The binder covers a patch where a helix bearing aromatic and charged side chains lies beside a short strand and neighboring loops. This surface belongs to a CheY-like response regulator from Alphaproteobacteria.

Target sequence: MDDTALAAQTVLIVEDDYYLAFDTADALRDAGAGILGPFPTEEKAMDAIRLGRPSAAVLDINLGNGPSFRLARLLKERGVPFLFLTGYDEEVIPSDLNDALRLQKPIAPREIVASLAWRRQGSA

Starting minibinder, 71 residues: SDILAELAYYENEEDAAEALKEIFREWKAAEGEEEEDEEVDEDDPEWQRFKPRMLRPYRKYRKEYLAALAQ

Computed backbone of the complex, before any changes:
Amino acid sequence: MDDTALAAQTVLIVEDDYYLAFDTADALRDAGAGILGPFPTEEKAMDAIRLGRPSAAVLDINLGNGPSFRLARLLKERGVPFLFLTGYDEEVIPSDLNDALRLQKPIAPREIVASLAWRRQGSA
Amino acid sequence: SDILAELAYYENEEDAAEALKEIFREWKAAEGEEEEDEEVDEDDPEWQRFKPRMLRPYRKYRKEYLAALAQ
């Protein structure tokens, strides 16, 4: 993995599986990114973005309190690109958020990093 | 802020591990399994797996910091 692939990026992570959350943070740091979080709940993440501004986000759809899309809508409104982590359930995402990249679990942290790095490059 | 990177500012592993208990409680409360203020049971199998895994970044960054100071 290119250790500068995500240089100058700050990535918000919202995921309640702490192994995946912290392993993803480690992988993102290894690719040059700063980390906002990781956070186990949407509420904690929303509090944090009042003080810090991510340039990208990784959002688990299936947090412990059920699916919530308030944070995703806020990020979309602010022009912050994000991706969703999904289970096998493919019909949860509202149509106004349907253009976000979706990565189905189980997923390796390095594949999350690769998806964000590809998106940063745009058309490559 | 980066929650695990901030652990490197604790002067010793014991203090970093204590801070990790707060993080662990946060994750457990978010899953709805336990109350946020419940004390962490040192014998909890999930805690026993969480602690050493999450202290690995602390040990790495703290070692690098101390090595830089020693030069």

Nothing here is measured: every structure and every effect on binding is a model's prediction. Each step makes two substitutions in the working design, the best so far, and they carry forward only if they improve on it. Residues belong to the binder unless identified as the target's.

## Step 1

Weaker or stronger: the binder with E26D/W27L?

Weaker, by prediction. In helix 2, E26 forms a salt bridge with target K44, while W27 nestles among target D16, Y18, F22, P38, F39 and P40. The variant has no reliable placement. Leucine probably fills too little of that pocket, though shortening E26 may also matter.

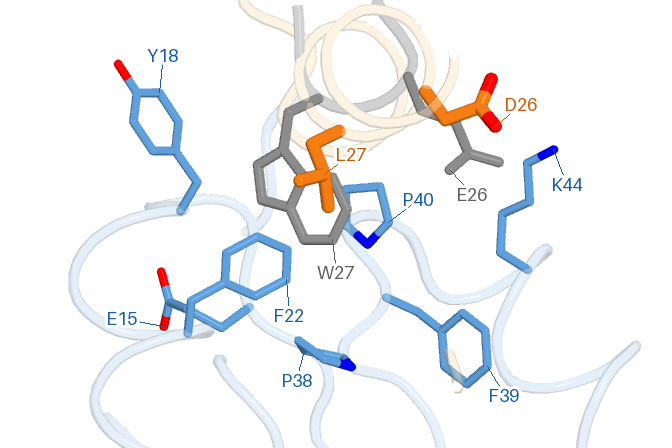
E26D/W27L overlaid on the earlier pose, with old side chains gray, new ones orange, and target residues, including Y18, F22 and K44, blue. Only one of the repeated predictions is pictured each time, with dashes for its possible hydrogen bonds; the discussion ignores those that don't recur across predictions.

## Step 2

Should M54I/Y61E leave binding intact, or change it?

The model expects a change for the worse. In helix 3, M54 rests against target F22 and Y61 grazes target R29. No dependable complex emerges afterward, so neither substitution can be singled out.

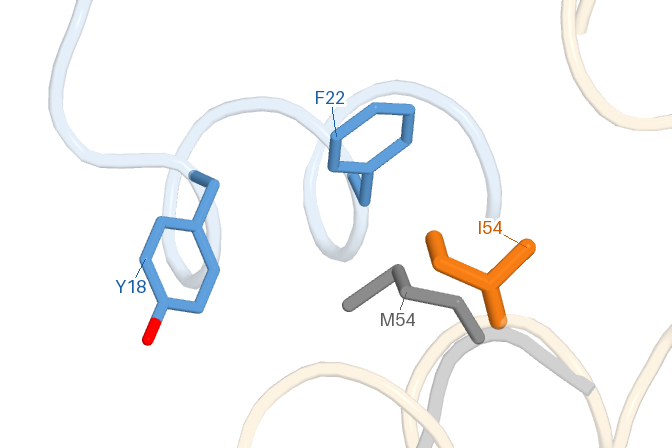
M54I overlaid on the earlier pose, beside target Y18 and F22.

## Step 3

Does W27H/R53H raise, lower or preserve binding?

It lowers predicted binding. R53, in helix 3, had touched target Y19 and paired with target D23; now the binder's position is uncertain. Histidine's smaller, more polar ring may be a poor substitute for the surface of W27.

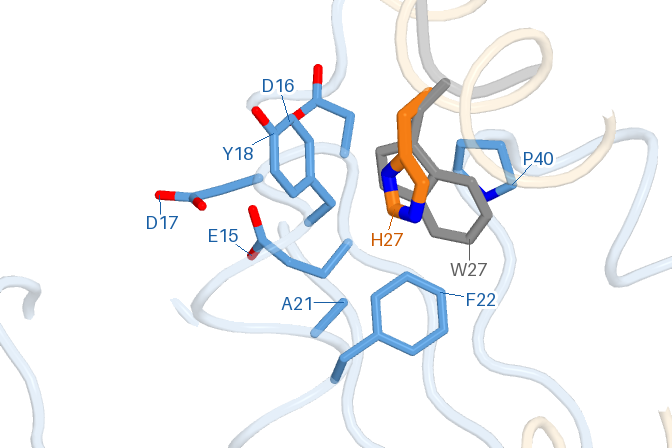
W27H overlaid on the earlier pose, among target D16, Y18, F22 and P40.

## Step 4

What is the expected outcome of L4V/R53N?

Binding is likely impaired. L4, in helix 1, had reached target F22, and R53 had reached target Y19 and D23. The shorter replacements may fall short, but there is no trustworthy pose to check.

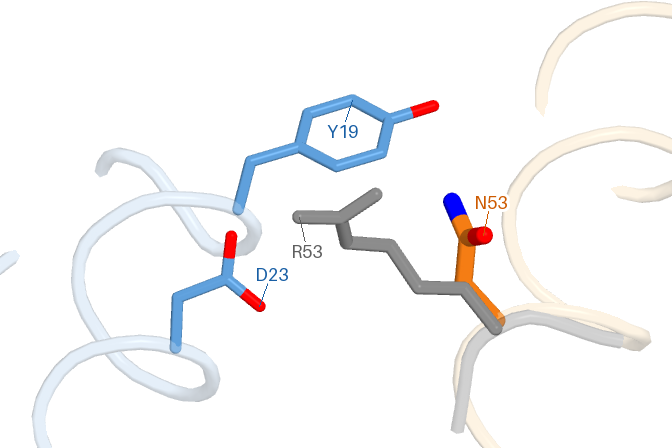
R53N overlaid on the earlier pose, near target Y19 and D23.

## Step 5

Is the binder weaker or stronger with W27Y/E31N?

Neither, the model predicts. Y27 keeps much of the aromatic packing and hydrogen-bonds to the target backbone at P38 instead of D16. Position 31, previously a glancing contact, takes up the bond to target D16, and E46 meets target Y18. These gains may offset the smaller ring.

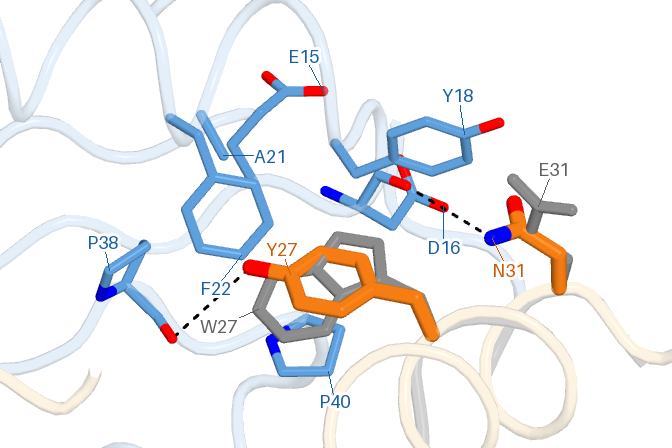
W27Y/E31N beside target D16, Y18, F22 and P38.

## Step 6

Would S1V/L4M change binding or leave it intact?

Predicted binding stays intact. Position 1 bonds to target G37 through its backbone, which valine can also do, and methionine keeps leucine's hydrophobic contact with target F22. I3 additionally reaches target F39, without evident benefit.

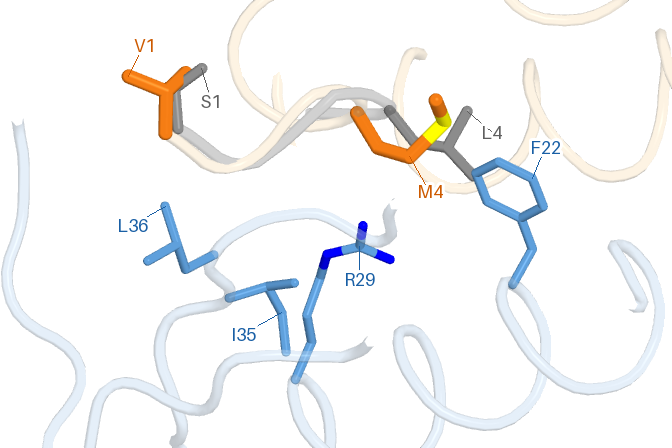
S1V/L4M near target F22, R29 and I35.

## Step 7

Is binding raised, lowered or preserved by F24Y/E36I?

Lowered, in the prediction. F24 in helix 2 had leaned on target Y18, while loop residue E36 only brushed target K44. The variant finds no convincing fit. The added hydroxyl or lost charge could be responsible.

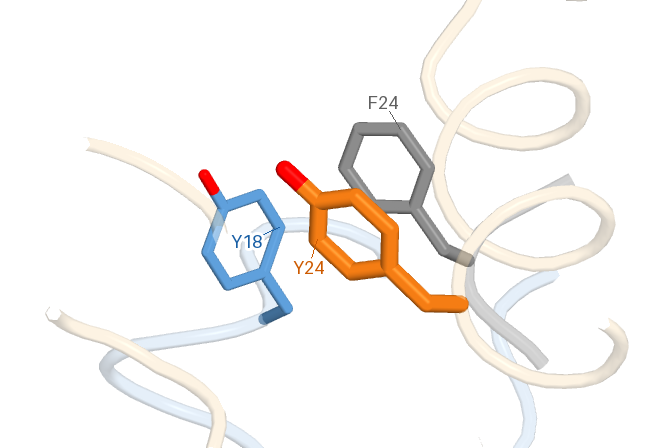
F24Y beside target Y18.

## Step 8

How should E31L/P57H compare with the working design?

Predicted binding is greatly improved, and both substitutions carry forward. Two marginal contacts become substantial: L31 lies against target D16, and H57 against target D26 while hydrogen-bonding to target D23. E46 gains target Y18 and K60 pairs with target D26, although D2 loses its backbone bond to target I35. Removing proline may also steady helix 3, but the credit belongs to the pair.

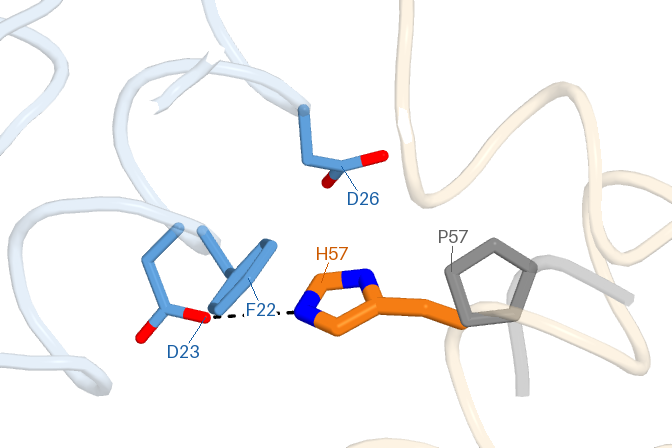
P57H beside target F22, D23 and D26.

## Step 9

Weaker or stronger with I3L/W27Y?

Weaker, the model says. L3 holds target G37 but loses target F22. Y27 bonds to the backbone of target P38, yet gives up packing against target E15, P38 and F39. Reduced packing plausibly explains the decline.

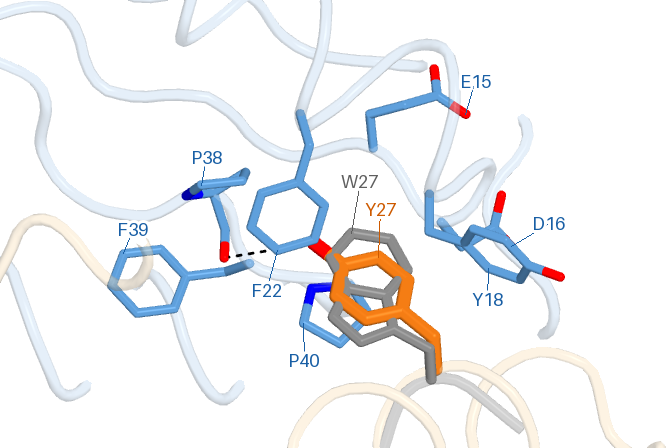
W27Y among target Y18, F22, P38 and F39.

## Step 10

Should D2E/L4Q leave binding as it is?

No, predicted binding becomes far worse. E2 loses aspartate's salt bridge to target R29 and its contact with target I35. The binder adopts a different pose, with polar Q4 against target Y19 instead of F22, suggesting that this end helps set its orientation.

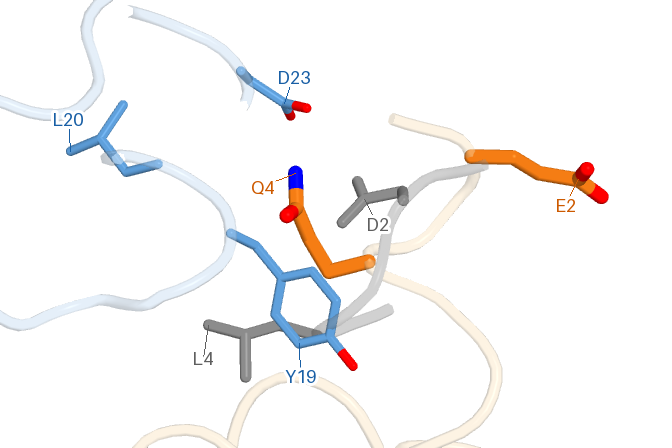
D2E/L4Q near target Y19, L20 and D23, with the old binder overlaid on the new pose.

## Step 11

Does M54F/H57E raise, lower or preserve binding?

It sharply lowers predicted binding, leaving no credible pose. Phenylalanine may crowd target F22 where flexible M54 fitted, and glutamate may be repelled by target D23 and D26, both former partners of H57.

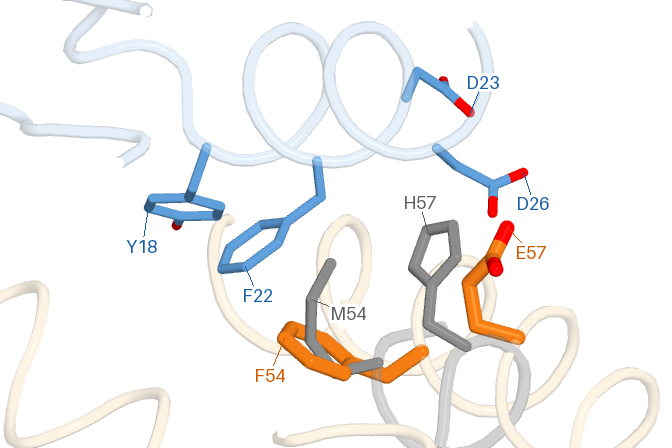
M54F/H57E beside target Y18, F22, D23 and D26.

## Step 12

What outcome is expected from E46Q/E64S?

Likely impaired binding. Both lie in helix 3. Q46 only skims target Y18, where E46 had packed. S64 avoids the like charge of target D30 but surrenders a salt bridge to target R29. Either lost contact could contribute.

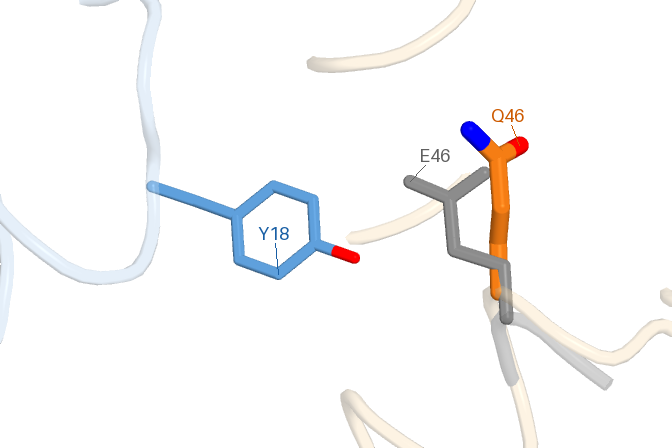
E46Q beside target Y18.

## Step 13

Does K60R/Y61K make a weaker or stronger binder?

A far weaker one, as modelled. K60 had paired with target D26 and D30, while Y61 bonded to target D26 and rested on target R29. No reliable arrangement remains, perhaps partly because K61 brings positive charge toward that arginine.

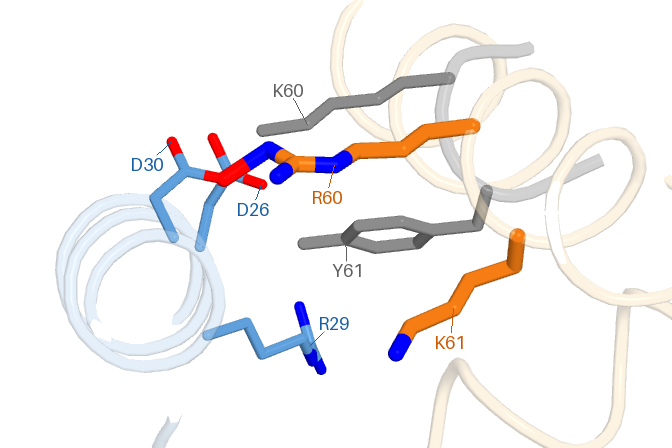
K60R/Y61K near target D26, R29 and D30.

## Step 14

Would D2L/R53H alter binding or leave it intact?

It is predicted to stay intact. H53 keeps target Y19 and replaces the salt bridge to target D23 with a hydrogen bond. However, L2 releases target R29 and I35, and I3 loses target F22 and G37. The contacts do not explain why this is tolerated.

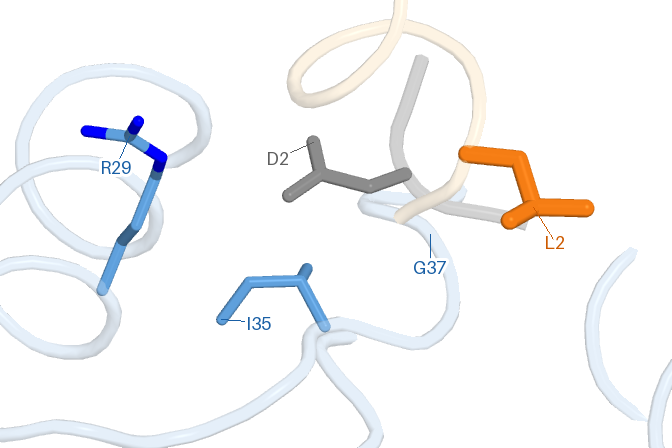
D2L near target R29, I35 and G37.

## Step 15

Will R49E/Y61E raise, lower or preserve binding?

It raises predicted binding greatly, and both substitutions are kept. In helix 3, E49 packs against and hydrogen-bonds to target Y19, which R49 had only grazed. E61 trades a hydrogen bond to target D26 for a salt bridge to target R29, despite remaining near that aspartate. D2 and L4 also pack against target R29, and D2 bonds to the backbone of target I35. Y61E fared poorly alongside M54I in step 2, so the accompanying residues evidently matter.

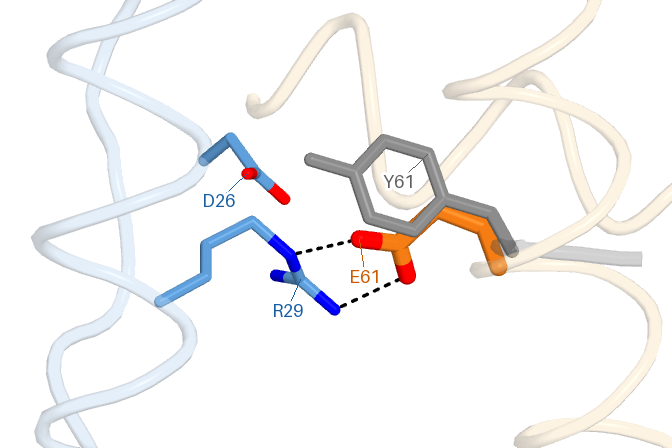
Y61E beside target D26 and R29.

## Step 16

How is R53M/E64R expected to fare?

Binding is likely improved, and the pair joins the working design. M53 gives up the salt bridge to target D23 but lays its nonpolar chain across target Y18 and Y19. R64 turns a like-charge encounter with target D30 into a salt bridge, though it sits near target R29. Both exchanges plausibly help, amid packing shifts elsewhere.

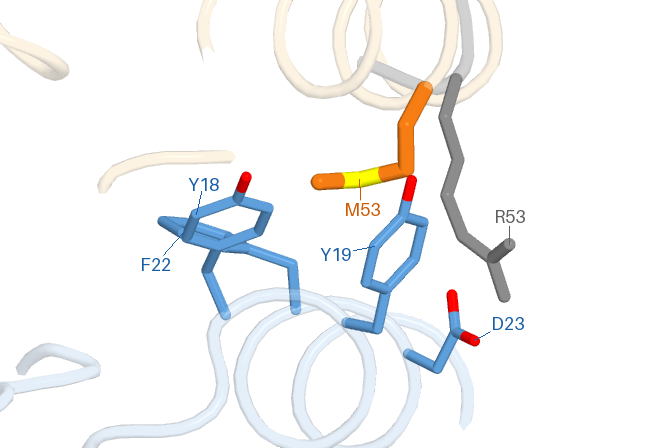
R53M beside target Y18, Y19, F22 and D23.

## Step 17

Weaker or stronger: the binder with L4K/E46S?

Much weaker, by prediction. K4 gains a salt bridge to target D26 but loses target R29, S46 scarcely reaches target Y18, and D2 loses its hydrogen bond to target I35. Lost packing and partial burial of a charge may outweigh the new pairing.

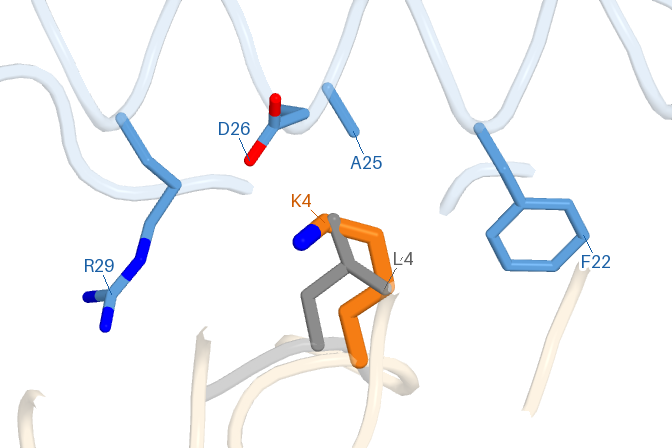
L4K among target F22, A25, D26 and R29.

## Step 18

Should M53I/K60Q change binding or leave it intact?

The model expects a large change for the worse. I53 still covers target Y18 and Y19, but neutral Q60 forfeits the salt bridges to target D26 and D30, making it the likelier cause. D2 and I3 also lose hydrogen bonds to the target backbone.

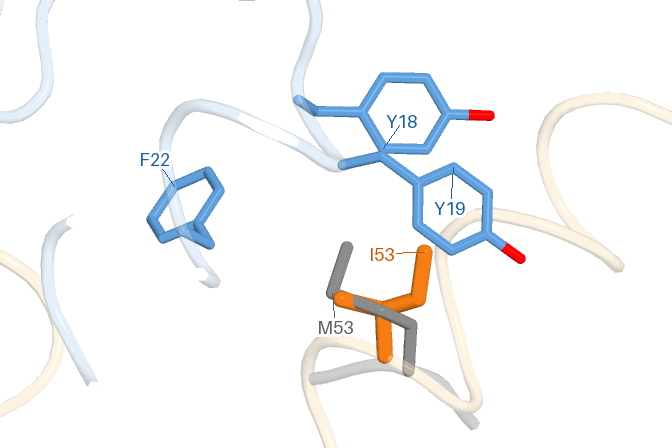
M53I beside target Y18, Y19 and F22.

## Step 19

Does D2Y/R64V raise, lower or preserve binding?

It lowers predicted binding greatly. Y2 spreads over target A25, R29, I35 and P38, yet the salt bridges from D2 to target R29 and from R64 to target D30 disappear, and I3 and L4 lose some packing. Since step 14 tolerates losing D2, the loss of R64 or tyrosine's bulk may matter more.

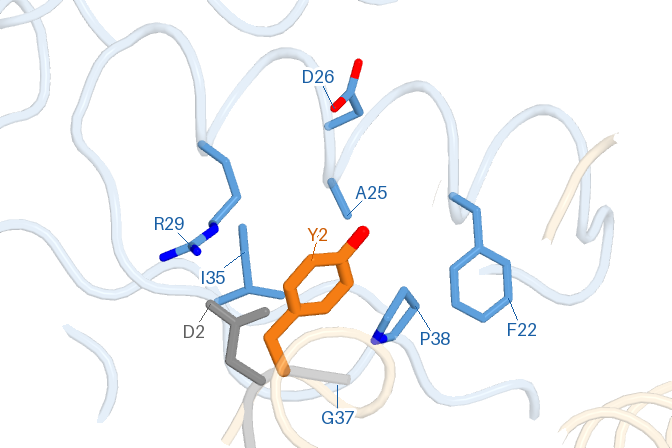
D2Y among target A25, R29, I35 and P38.

## The resulting design

The best design comes from step 16. It carries E31L/R49E/R53M/P57H/Y61E/E64R and is predicted to bind far better than the start, with a confidently modelled interface.

Final sequence: SDILAELAYYENEEDAAEALKEIFREWKAALGEEEEDEEVDEDDPEWQEFKPMMLRHYRKERKRYLAALAQ

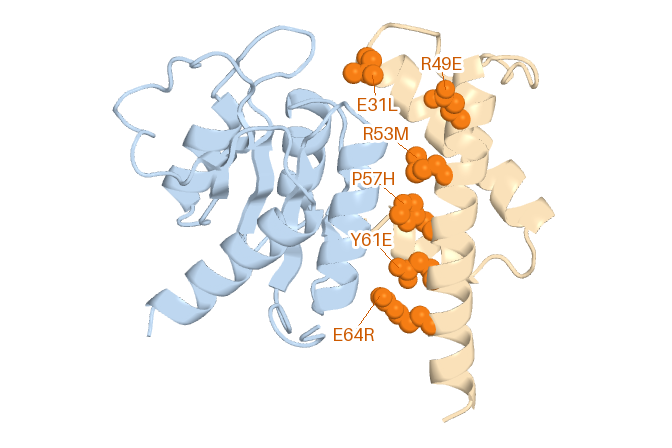
The final complex, with the target pale blue, the binder pale orange, and side chains that differ from the start as orange spheres.

## What this target wants

The predictions favor a large aromatic at position 27, preferably tryptophan, between target Y18, F22 and the P38–P40 loop. Around it they favor hydrophobic side chains: I3, L4 and M54 on target F22, F50 and M53 on target Y18, and L31 on target P40. The binder's first three residues add hydrogen bonds to the target backbone at I35 and G37.

Along helix 3, the favored pattern is E46 against target Y18, H57 bonding to target D23, positive K60 and R64 facing the acidic patch of target D26 and D30, and negative E61 facing target R29.

The predictions argue against shrinking position 27 to leucine or histidine, putting polar side chains at 4, placing an acid at 57, or removing the charges at 46, 60 and 64. Because every substitution comes with a partner, each of these preferences remains an inference.